# A Nanobody on the Leu/Glu Helix of a Legionella BRCT Domain

## The surface and the starting complex

The most distinctive feature of this site is a glutamate on a helix, an acidic side chain with a lysine close by and greasy leucine and isoleucine side chains beside it. A binder here must satisfy charge and hydrophobic surface within a few residues of each other. The target is a BRCT domain-containing protein from Legionella, and the binder is a nanobody, a single antibody domain that makes contact largely through three loops, CDR1 to CDR3.

Target sequence: MPFYKRHKFKFDNLSSLEDVSNKFFYLSGNFIGKKKKDLAAEIESLGGKCQDLNKKPVVKPSQTDYLVIGGNGYVDPTHGKNYQKVAQWNEQNPSKKIPIIHQLHCEELLAKLSSTYRP
Starting nanobody: QVQLQESGGGLVQAGGSLRLSCAASGSTSSIVLTGWYRQAPGKEREFVAAITSGGRLYYADSVKGRFTISRDNAKNTVYLQMNSLKPEDTAVYYCAVDTSVFDPKWYWGQGTQVTVSS

Backbone model:
Amino acid sequence: MPFYKRHKFKFDNLSSLEDVSNKFFYLSGNFIGKKKKDLAAEIESLGGKCQDLNKKPVVKPSQTDYLVIGGNGYVDPTHGKNYQKVAQWNEQNPSKKIPIIHQLHCEELLAKLSSTYRP
Amino acid sequence: QVQLQESGGGLVQAGGSLRLSCAASGSTSSIVLTGWYRQAPGKEREFVAAITSGGRLYYADSVKGRFTISRDNAKNTVYLQMNSLKPEDTAVYYCAVDTSVFDPKWYWGQGTQVTVSS
């Protein structure tokens, strides 16, 4: 029997990140490898902001521009408090929805902005 | 789906090496990430290493410098080269794939036992 989880939501598929400067990224869940702090450092190098990874504060949707969910596939992100708070915010604020994006998609989008890769 | 077949596990002395293989079949062009996870008796399954379809590599801190993940696209096979093995590396090693970052669907192998004796 395949060892997989059934998901009731889909992660957002963004064509690009806007200007990252002063945008707040909340990094939630289990990240593949130790990429959470590496991803936070990359975001900060581009002028963005992340939550304090040591204090592990609960997400404040009114102060959050992107919710990034760790890509480790054995943990269902929909059971997390941070996901649930943002999902509820998005239901109540359809004109100000917070994108909920997968770790790997976020890393791909950020790589395009910092561009060490030439087309 | 995707079907996964692990091989290469076994018994090895501390300091030794093993090479695990994960052969994928089925809808393999949809794979966006292949990873290795391990579970020791009485412990939770933990991340070991992963490779994305774009070639990005990820390692747990506990295995960095000792384990190398690689891929042979012609064979649809991902390898985990494990060097300088320690008794704490003893576990069942599972191959897993994710076929989407927008609507994730994970497939898991049956696991292969790695036992490191001192």
């Amino acid at each position: 029997m395949p060892f997989y989880k059934r998901h009731k939501f889909k992660f957002d598929n963004l064509s690009s990140l806007e200007d990252v400067s002063n945008k707040f990224f909340y990094l939630s869940g289990n990240f593949i490898g130790k990429k959470k702090k590496d991803l936070a450092a990359e975001i900060e190098s581009l002028g963005g902001k992340c939550q304090d990874l040591n204090k592990k504060p609960v997400v404040k949707p009114s102060q959050t521009d992107y919710l990034v969910i760790g890509g480790n596939g054995y943990v269902d992100p929909t059971h997390g408090k941070n996901y649930q708070k943002v999902a509820q915010w998005n239901e109540q604020n359809p004109s100000k929805k917070i994108p909920i994006i997968h770790q790997l998609h976020c890393e791909e989008l950020l790589a395009k902005l910092s561009s060490t890769y030439r087309p | 789906q995707v079907q996964l077949q692990e091989s290469g596990g076994g018994l090895v002395q501390a300091g030794g090496s093993l090479r695990l293989s994960c052969a994928a079949s089925g809808s393999t062009s949809s794979i966006v990430l292949t990873g290795w996870y391990r579970q020791a008796p009485g412990k939770e399954r933990e991340f070991v290493a992963a490779i994305t379809s774009g070639g990005r590599l990820y390692y747990a801190d506990s295995v960095k410098g000792r384990f190398t993940i690689s891929r042979d696209n012609a064979k649809n096979t991902v390898y985990l080269q494990m060097n300088s093995l320690k008794p704490e590396d003893t576990a069942v090693y599972y191959c897993a794939v994710d076929t989407s970052v927008f609507d994730p669907k994970w497939y898991w192998g049956q696991g292969t036992q790695v036992t490191v004796s001192s």

Residues are numbered sequentially along each chain as shown. Structures and outcomes alike were computed, not measured: each verdict on binding is a prediction drawn from a modelled interface.

The glutamate is the target's Glu107, and the lysine is Lys35. In the starting model, the binder's Arg56 and Tyr58 (CDR2) both engaged Glu107, while Leu33 (CDR1) and Val101 (CDR3) covered the target's Leu104. Further along CDR3, Phe102 lay against the loop around the target's Phe11, and Trp106 sat against Gly73. This design was the first template.

## Leu104, Glu107 and the Phe11 loop

The first variant was L33Q/R56N. Its predicted affinity for the target worsened greatly, and the template stood. Leu33 had rested on the target's Ile32 and Leu104, and Arg56 had formed a salt bridge with Glu107. The model no longer placed either new residue with confidence. Probably a polar glutamine suited the greasy patch poorly and a neutral asparagine could not replace the arginine's charge, but the two effects cannot be separated.

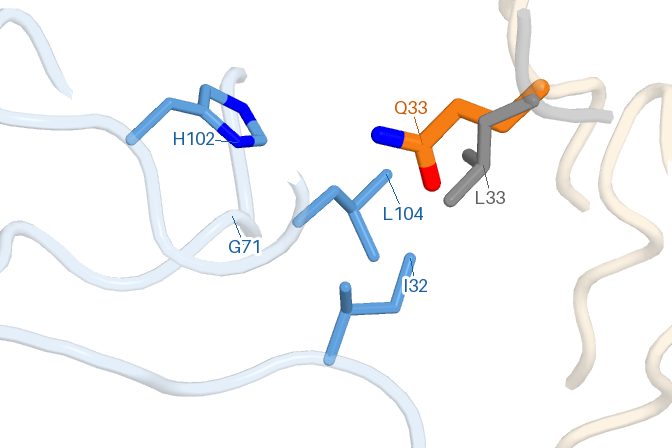
L33Q, with the new glutamine in orange, the former leucine in gray, and the target's Ile32, Gly71, His102 and Leu104 in blue. In every panel, a dashed line is a polar contact in that particular model; the text follows the consensus of the predictions, so the two can differ.

Next came F102T/W106D in CDR3, a pair predicted to weaken affinity severely; it was not kept. Phe102 had packed against the target's Asp12, Asn13 and His105 while its backbone hydrogen-bonded to the backbone of Phe11, and Trp106 had covered Gly73. Both replacements gave up a large aromatic side chain for a small polar or charged one, a likely loss of buried surface, though the variant does not show which mattered more.

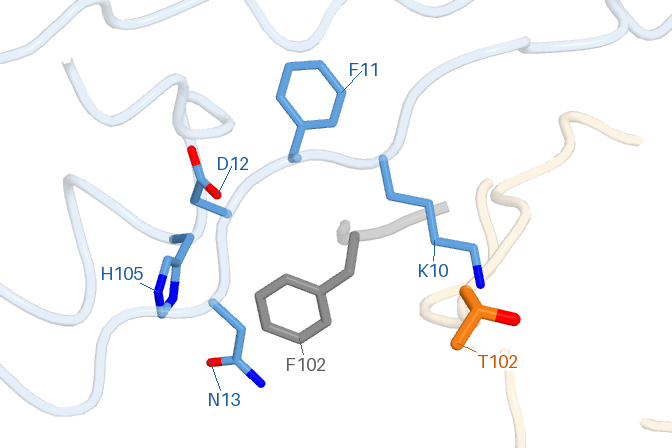
F102T laid onto the earlier design's pose, with the target's Lys10, Phe11, Asp12, Asn13 and His105.

Y58N/F102A is worth a look, because it was predicted to impair binding badly, leaving the template unchanged. Tyr58 had touched the target's Ile32, Lys35 and Leu104 and hydrogen-bonded to Glu107; Phe102 had its contacts around Phe11. Both replacements were much smaller, so lost aromatic bulk is a reasonable inference, shared between them.

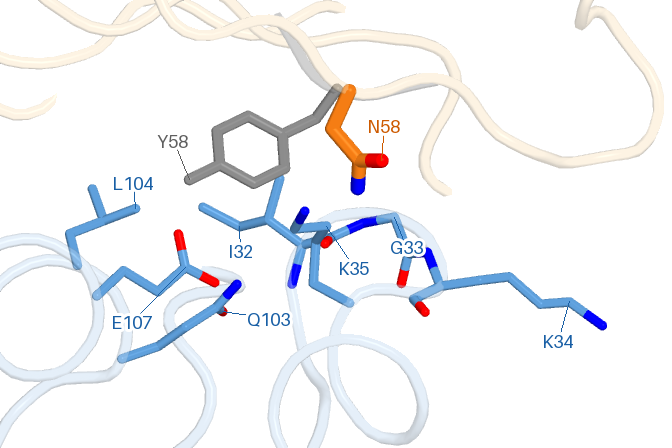
Y58N laid onto the earlier design's pose, with the target's Ile32, Gly33, Lys34, Lys35, Gln103, Leu104 and Glu107.

## From Lys10 to the Ile32 loop

After D103A/K105R, the predicted affinity was higher, and both replacements entered the template. Asp103 had packed against the target's Lys10, and Ala103 still did; residue 105 had no steady contact before or after. Removing an acid beside a lysine might have been expected to cost attraction, but the model had shown no salt bridge there to lose. The contacts do not explain the gain.

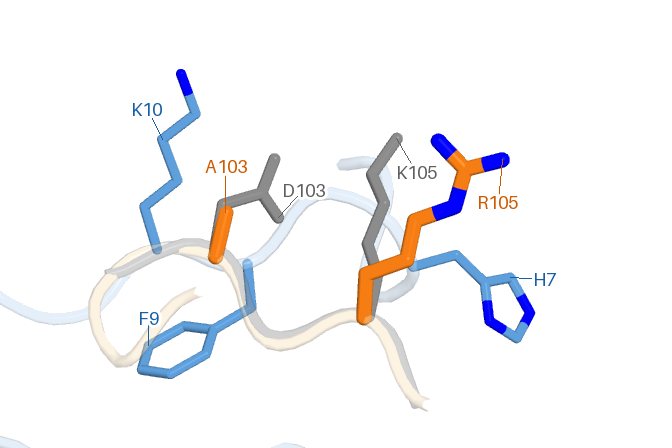
D103A and K105R, with the target's His7, Phe9 and Lys10.

The L57F/Y58L variant looked, by prediction, like a much worse binder than the template and was set aside. Leu57 had made no steady contact, whereas Tyr58 had combined packing on the target's Ile32, Lys35 and Leu104 with a hydrogen bond to Glu107. Leucine is greasy but cannot make a side-chain hydrogen bond, which may account for part of the loss; Phe57 could also have contributed.

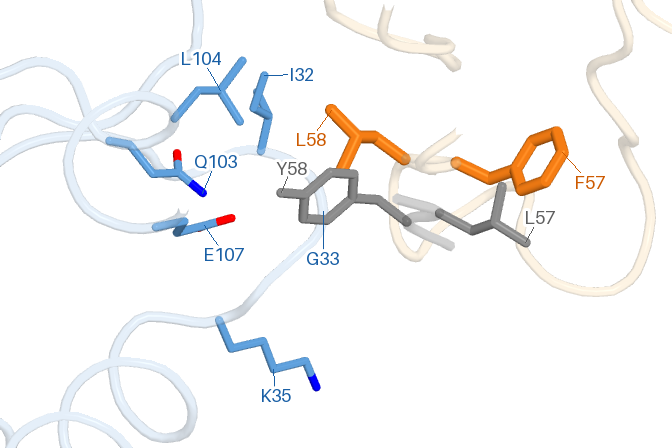
Y58L and L57F, with the target's Ile32, Gly33, Lys35, Gln103, Leu104 and Glu107.

On this prediction, L33V/F102L would make binding far weaker, so the template was retained. Both replacements stayed hydrophobic. Valine is shorter than the leucine that had covered the target's Ile32 and Leu104, and leucine lacks the aromatic ring that had lain against Asp12, Asn13 and His105. Either change might be responsible, and the new contacts could not be read reliably.

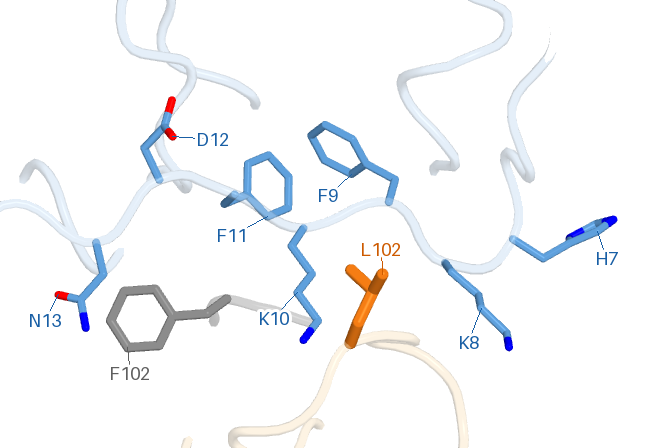
F102L laid onto the earlier design's pose, with the target's His7, Lys8, Phe9, Lys10, Phe11, Asp12 and Asn13.

Y59I, in CDR2, followed. Its predicted affinity worsened, though less drastically than in the severe cases, and it was not adopted. Tyr59 had only grazed the target's Gly33, and Ile59 made no steady contact. Thr52 of the binder also lost its packing on Leu104. So small a change in contacts does not clearly explain the result.

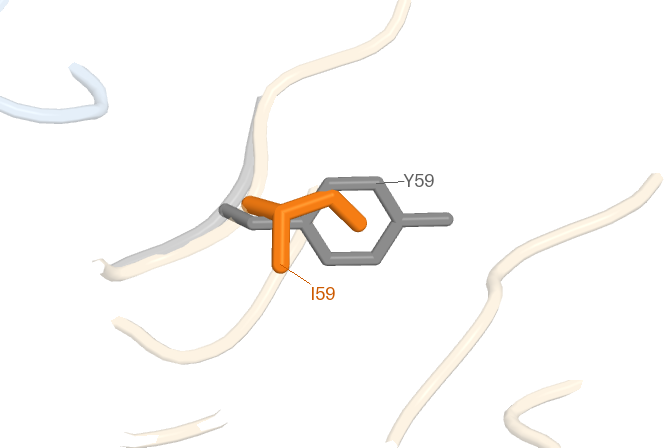
Y59I, with no target residue close enough to be drawn.

## The Gly73 loop and the acidic helix

W106M, a single replacement in CDR3, was predicted to weaken affinity for the target by a wide margin, and Trp106 remained. The tryptophan had packed on the target's Gly73. Methionine is hydrophobic but slimmer and not aromatic, so it probably covered this glycine-rich loop less well. The model gave no dependable position for it.

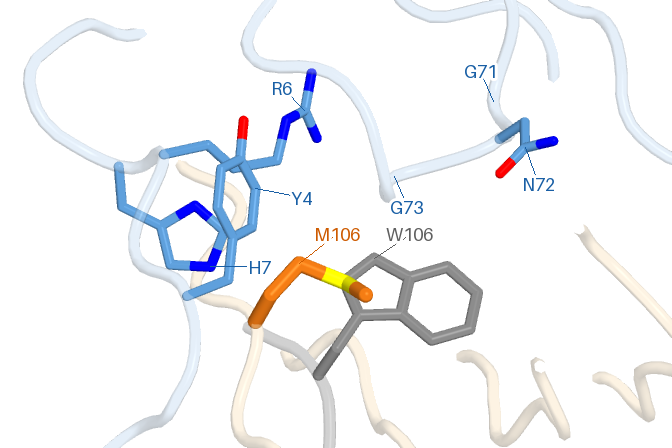
W106M, with the target's Tyr4, Arg6, His7, Gly71, Asn72 and Gly73.

R56E is worth a look, because it was predicted to impair binding severely; the template kept its arginine. Arg56 had formed a salt bridge with the target's Glu107. Glutamate reversed the charge, setting acid against acid, and repulsion is the simplest inference even though the variant's interface was not modelled with confidence.

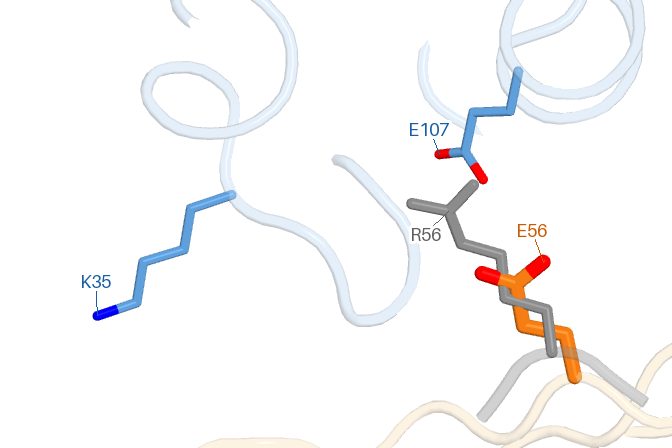
R56E, with the target's Lys35 and Glu107.

After V101H/F102T, the predicted affinity was much lower, and neither replacement was carried forward. Val101 had packed on the target's His102 and Leu104, next to Phe102 with its contacts around Phe11. The pair put a more polar ring in place of a compact greasy side chain and a small polar residue in place of an aromatic one. Both may have hurt; the contacts cannot divide the blame.

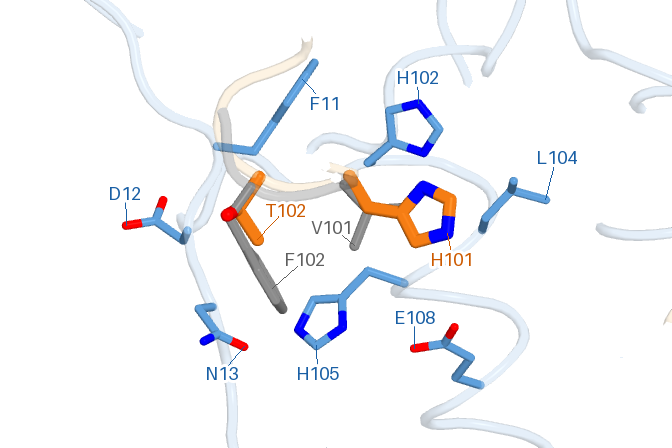
F102T and V101H, with the target's Phe11, Asp12, Asn13, His102, Leu104, His105 and Glu108.

The R56I variant looked like a far worse binder than the template, again by prediction, and Arg56 stayed. Isoleucine brought hydrophobic bulk but no charge, so it could not form the salt bridge with the target's Glu107. That loss is a plausible reason for the drop.

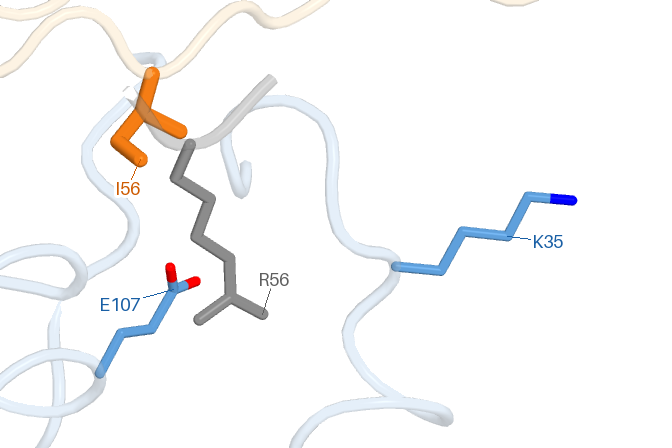
R56I, with the target's Lys35 and Glu107.

## CDR3 and CDR2 around His102 and Leu104

R105K returned one CDR3 position to its starting residue while keeping Ala103. On this prediction, it would make binding essentially no different, and the template was left as it was. Neither side chain steadily touched the target. Elsewhere, Asp61 gained a salt bridge with the target's Lys35, while the Arg56 salt bridge and the Thr52 packing on Leu104 disappeared from the model. Since Ala103 with the original lysine performed about as well as the earlier pair, most of that pair's gain appears to belong to D103A.

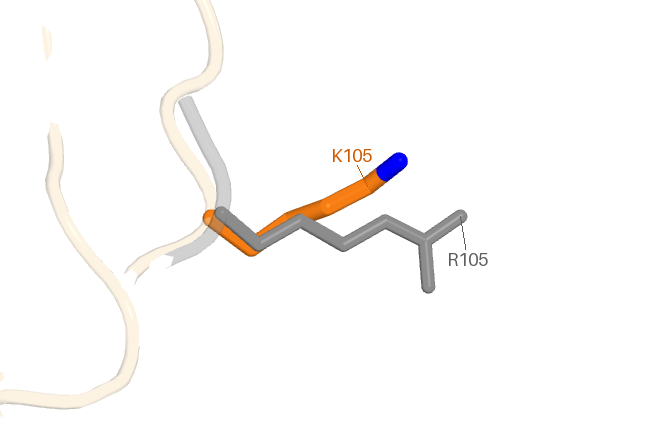
R105K, with no target residue close enough to be drawn.

F102W was tested alone. Its predicted affinity worsened sharply, and Phe102 was retained. The backbone hydrogen bond to the target's Phe11 and the packing on Asn13 survived, but contacts with Asp12 and His105 were lost. Tryptophan is aromatic but larger, so it may have fitted this space poorly; the backbone bond alone did not rescue the variant.

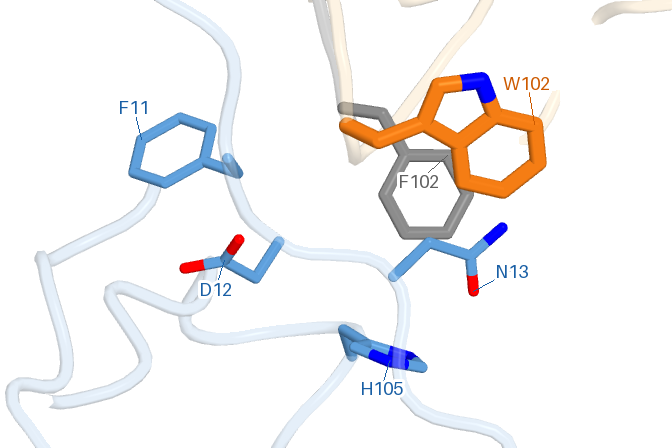
F102W, with the target's Phe11, Asp12, Asn13 and His105.

V101S/W106H was predicted to weaken affinity for the target heavily, and the template stood. Val101 had covered His102 and Leu104, and Trp106 had covered Gly73. Serine is smaller and more polar than valine, and histidine is smaller and more polar than tryptophan, so reduced hydrophobic cover is a fair inference for the pair.

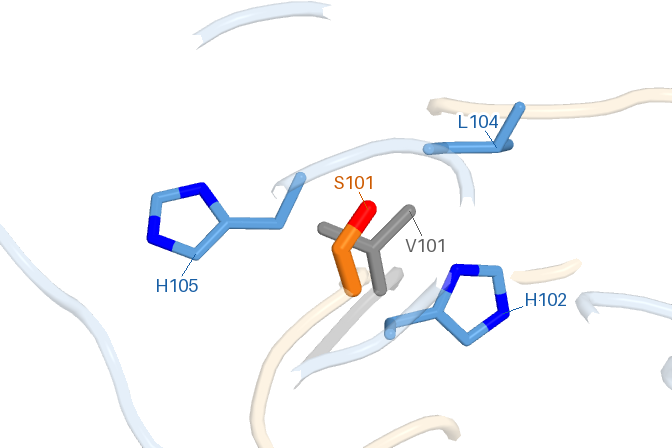
V101S, with the target's His102, Leu104 and His105.

T52I is worth a look, because it was predicted to leave binding about where it was; the template did not change. Thr52 had packed on the target's Leu104, and Ile52 did the same. The added greasy bulk brought no new recorded contact, which fits the flat result.

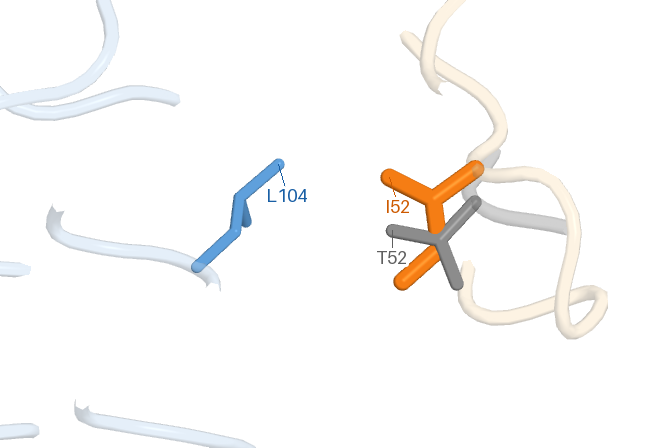
T52I, with the target's Leu104.

After D98L, at the start of CDR3, the predicted affinity was higher, and Leu98 joined the template. Asp98 had only brushed the target's His102; Leu98 lightly touched both His102 and Leu104. An uncharged, greasy side chain plausibly suits Leu104 better than an acid. Other contacts shifted too: Trp106 reached Ile32, Asp61 paired with Lys35, and Tyr58 moved from Ile32 and Lys35 to Gly33. The gain may therefore not be purely local.

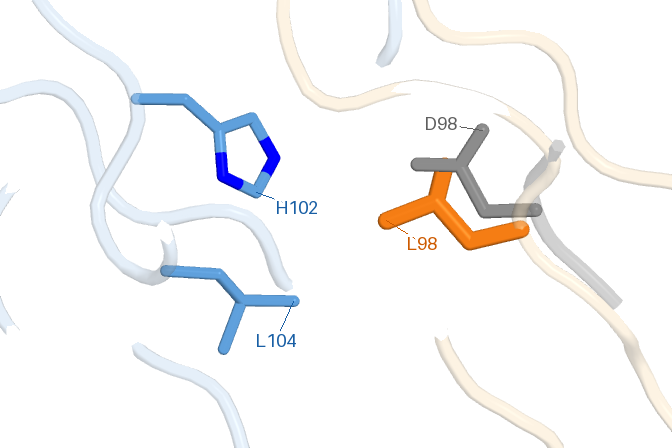
D98L, with the target's His102 and Leu104.

The best design overall was therefore the start carrying D98L/D103A/K105R. It was predicted to bind far better than the starting nanobody, with moderate confidence in the modelled interface.

Final nanobody: QVQLQESGGGLVQAGGSLRLSCAASGSTSSIVLTGWYRQAPGKEREFVAAITSGGRLYYADSVKGRFTISRDNAKNTVYLQMNSLKPEDTAVYYCAVLTSVFAPRWYWGQGTQVTVSS

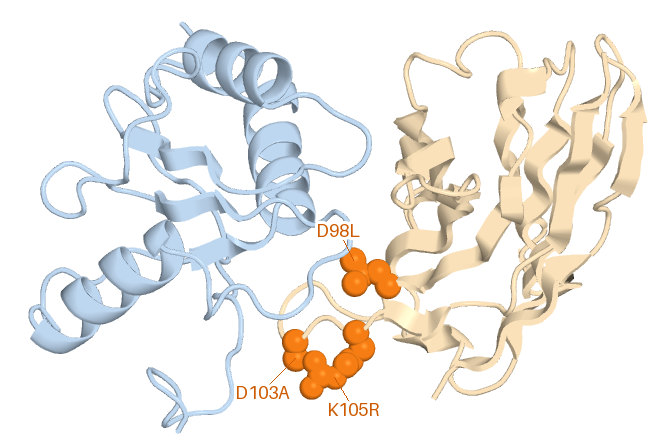
The whole final complex, with the target in pale blue, the binder in pale orange, and the side chains that differ from the start as orange spheres.

## What this target wants from a binder

The predictions favor a positive charge facing the target's Glu107. Arg56 supplied it, and neither an acid nor a greasy residue substituted when tried alone. Beside it, Tyr58 offered both an aromatic surface and a hydrogen bond; asparagine and leucine each fared badly there, though always with a second replacement.

In CDR3, the predictions favor phenylalanine at 102, against the Phe11 loop. Tryptophan alone was much worse, and threonine, alanine and leucine all appeared in poor combinations. Tryptophan at 106 is favored over methionine near Gly73, with aspartate and histidine disfavored only in pairs.

Around Leu104, compact hydrophobic side chains look best: Leu33 and Val101 are worth keeping, although every change there came with another. Leu98 was favored over aspartate, and position 52 tolerated either threonine or isoleucine. Tyr59 also merits keeping, for reasons the contacts do not reveal.

Near Lys10, alanine at 103 was favored over aspartate, while lysine and arginine at 105 were nearly interchangeable. The main things to avoid are an acid or a neutral residue opposite Glu107, polar replacements over Leu104, and the loss of the aromatic residues at 102 and 106.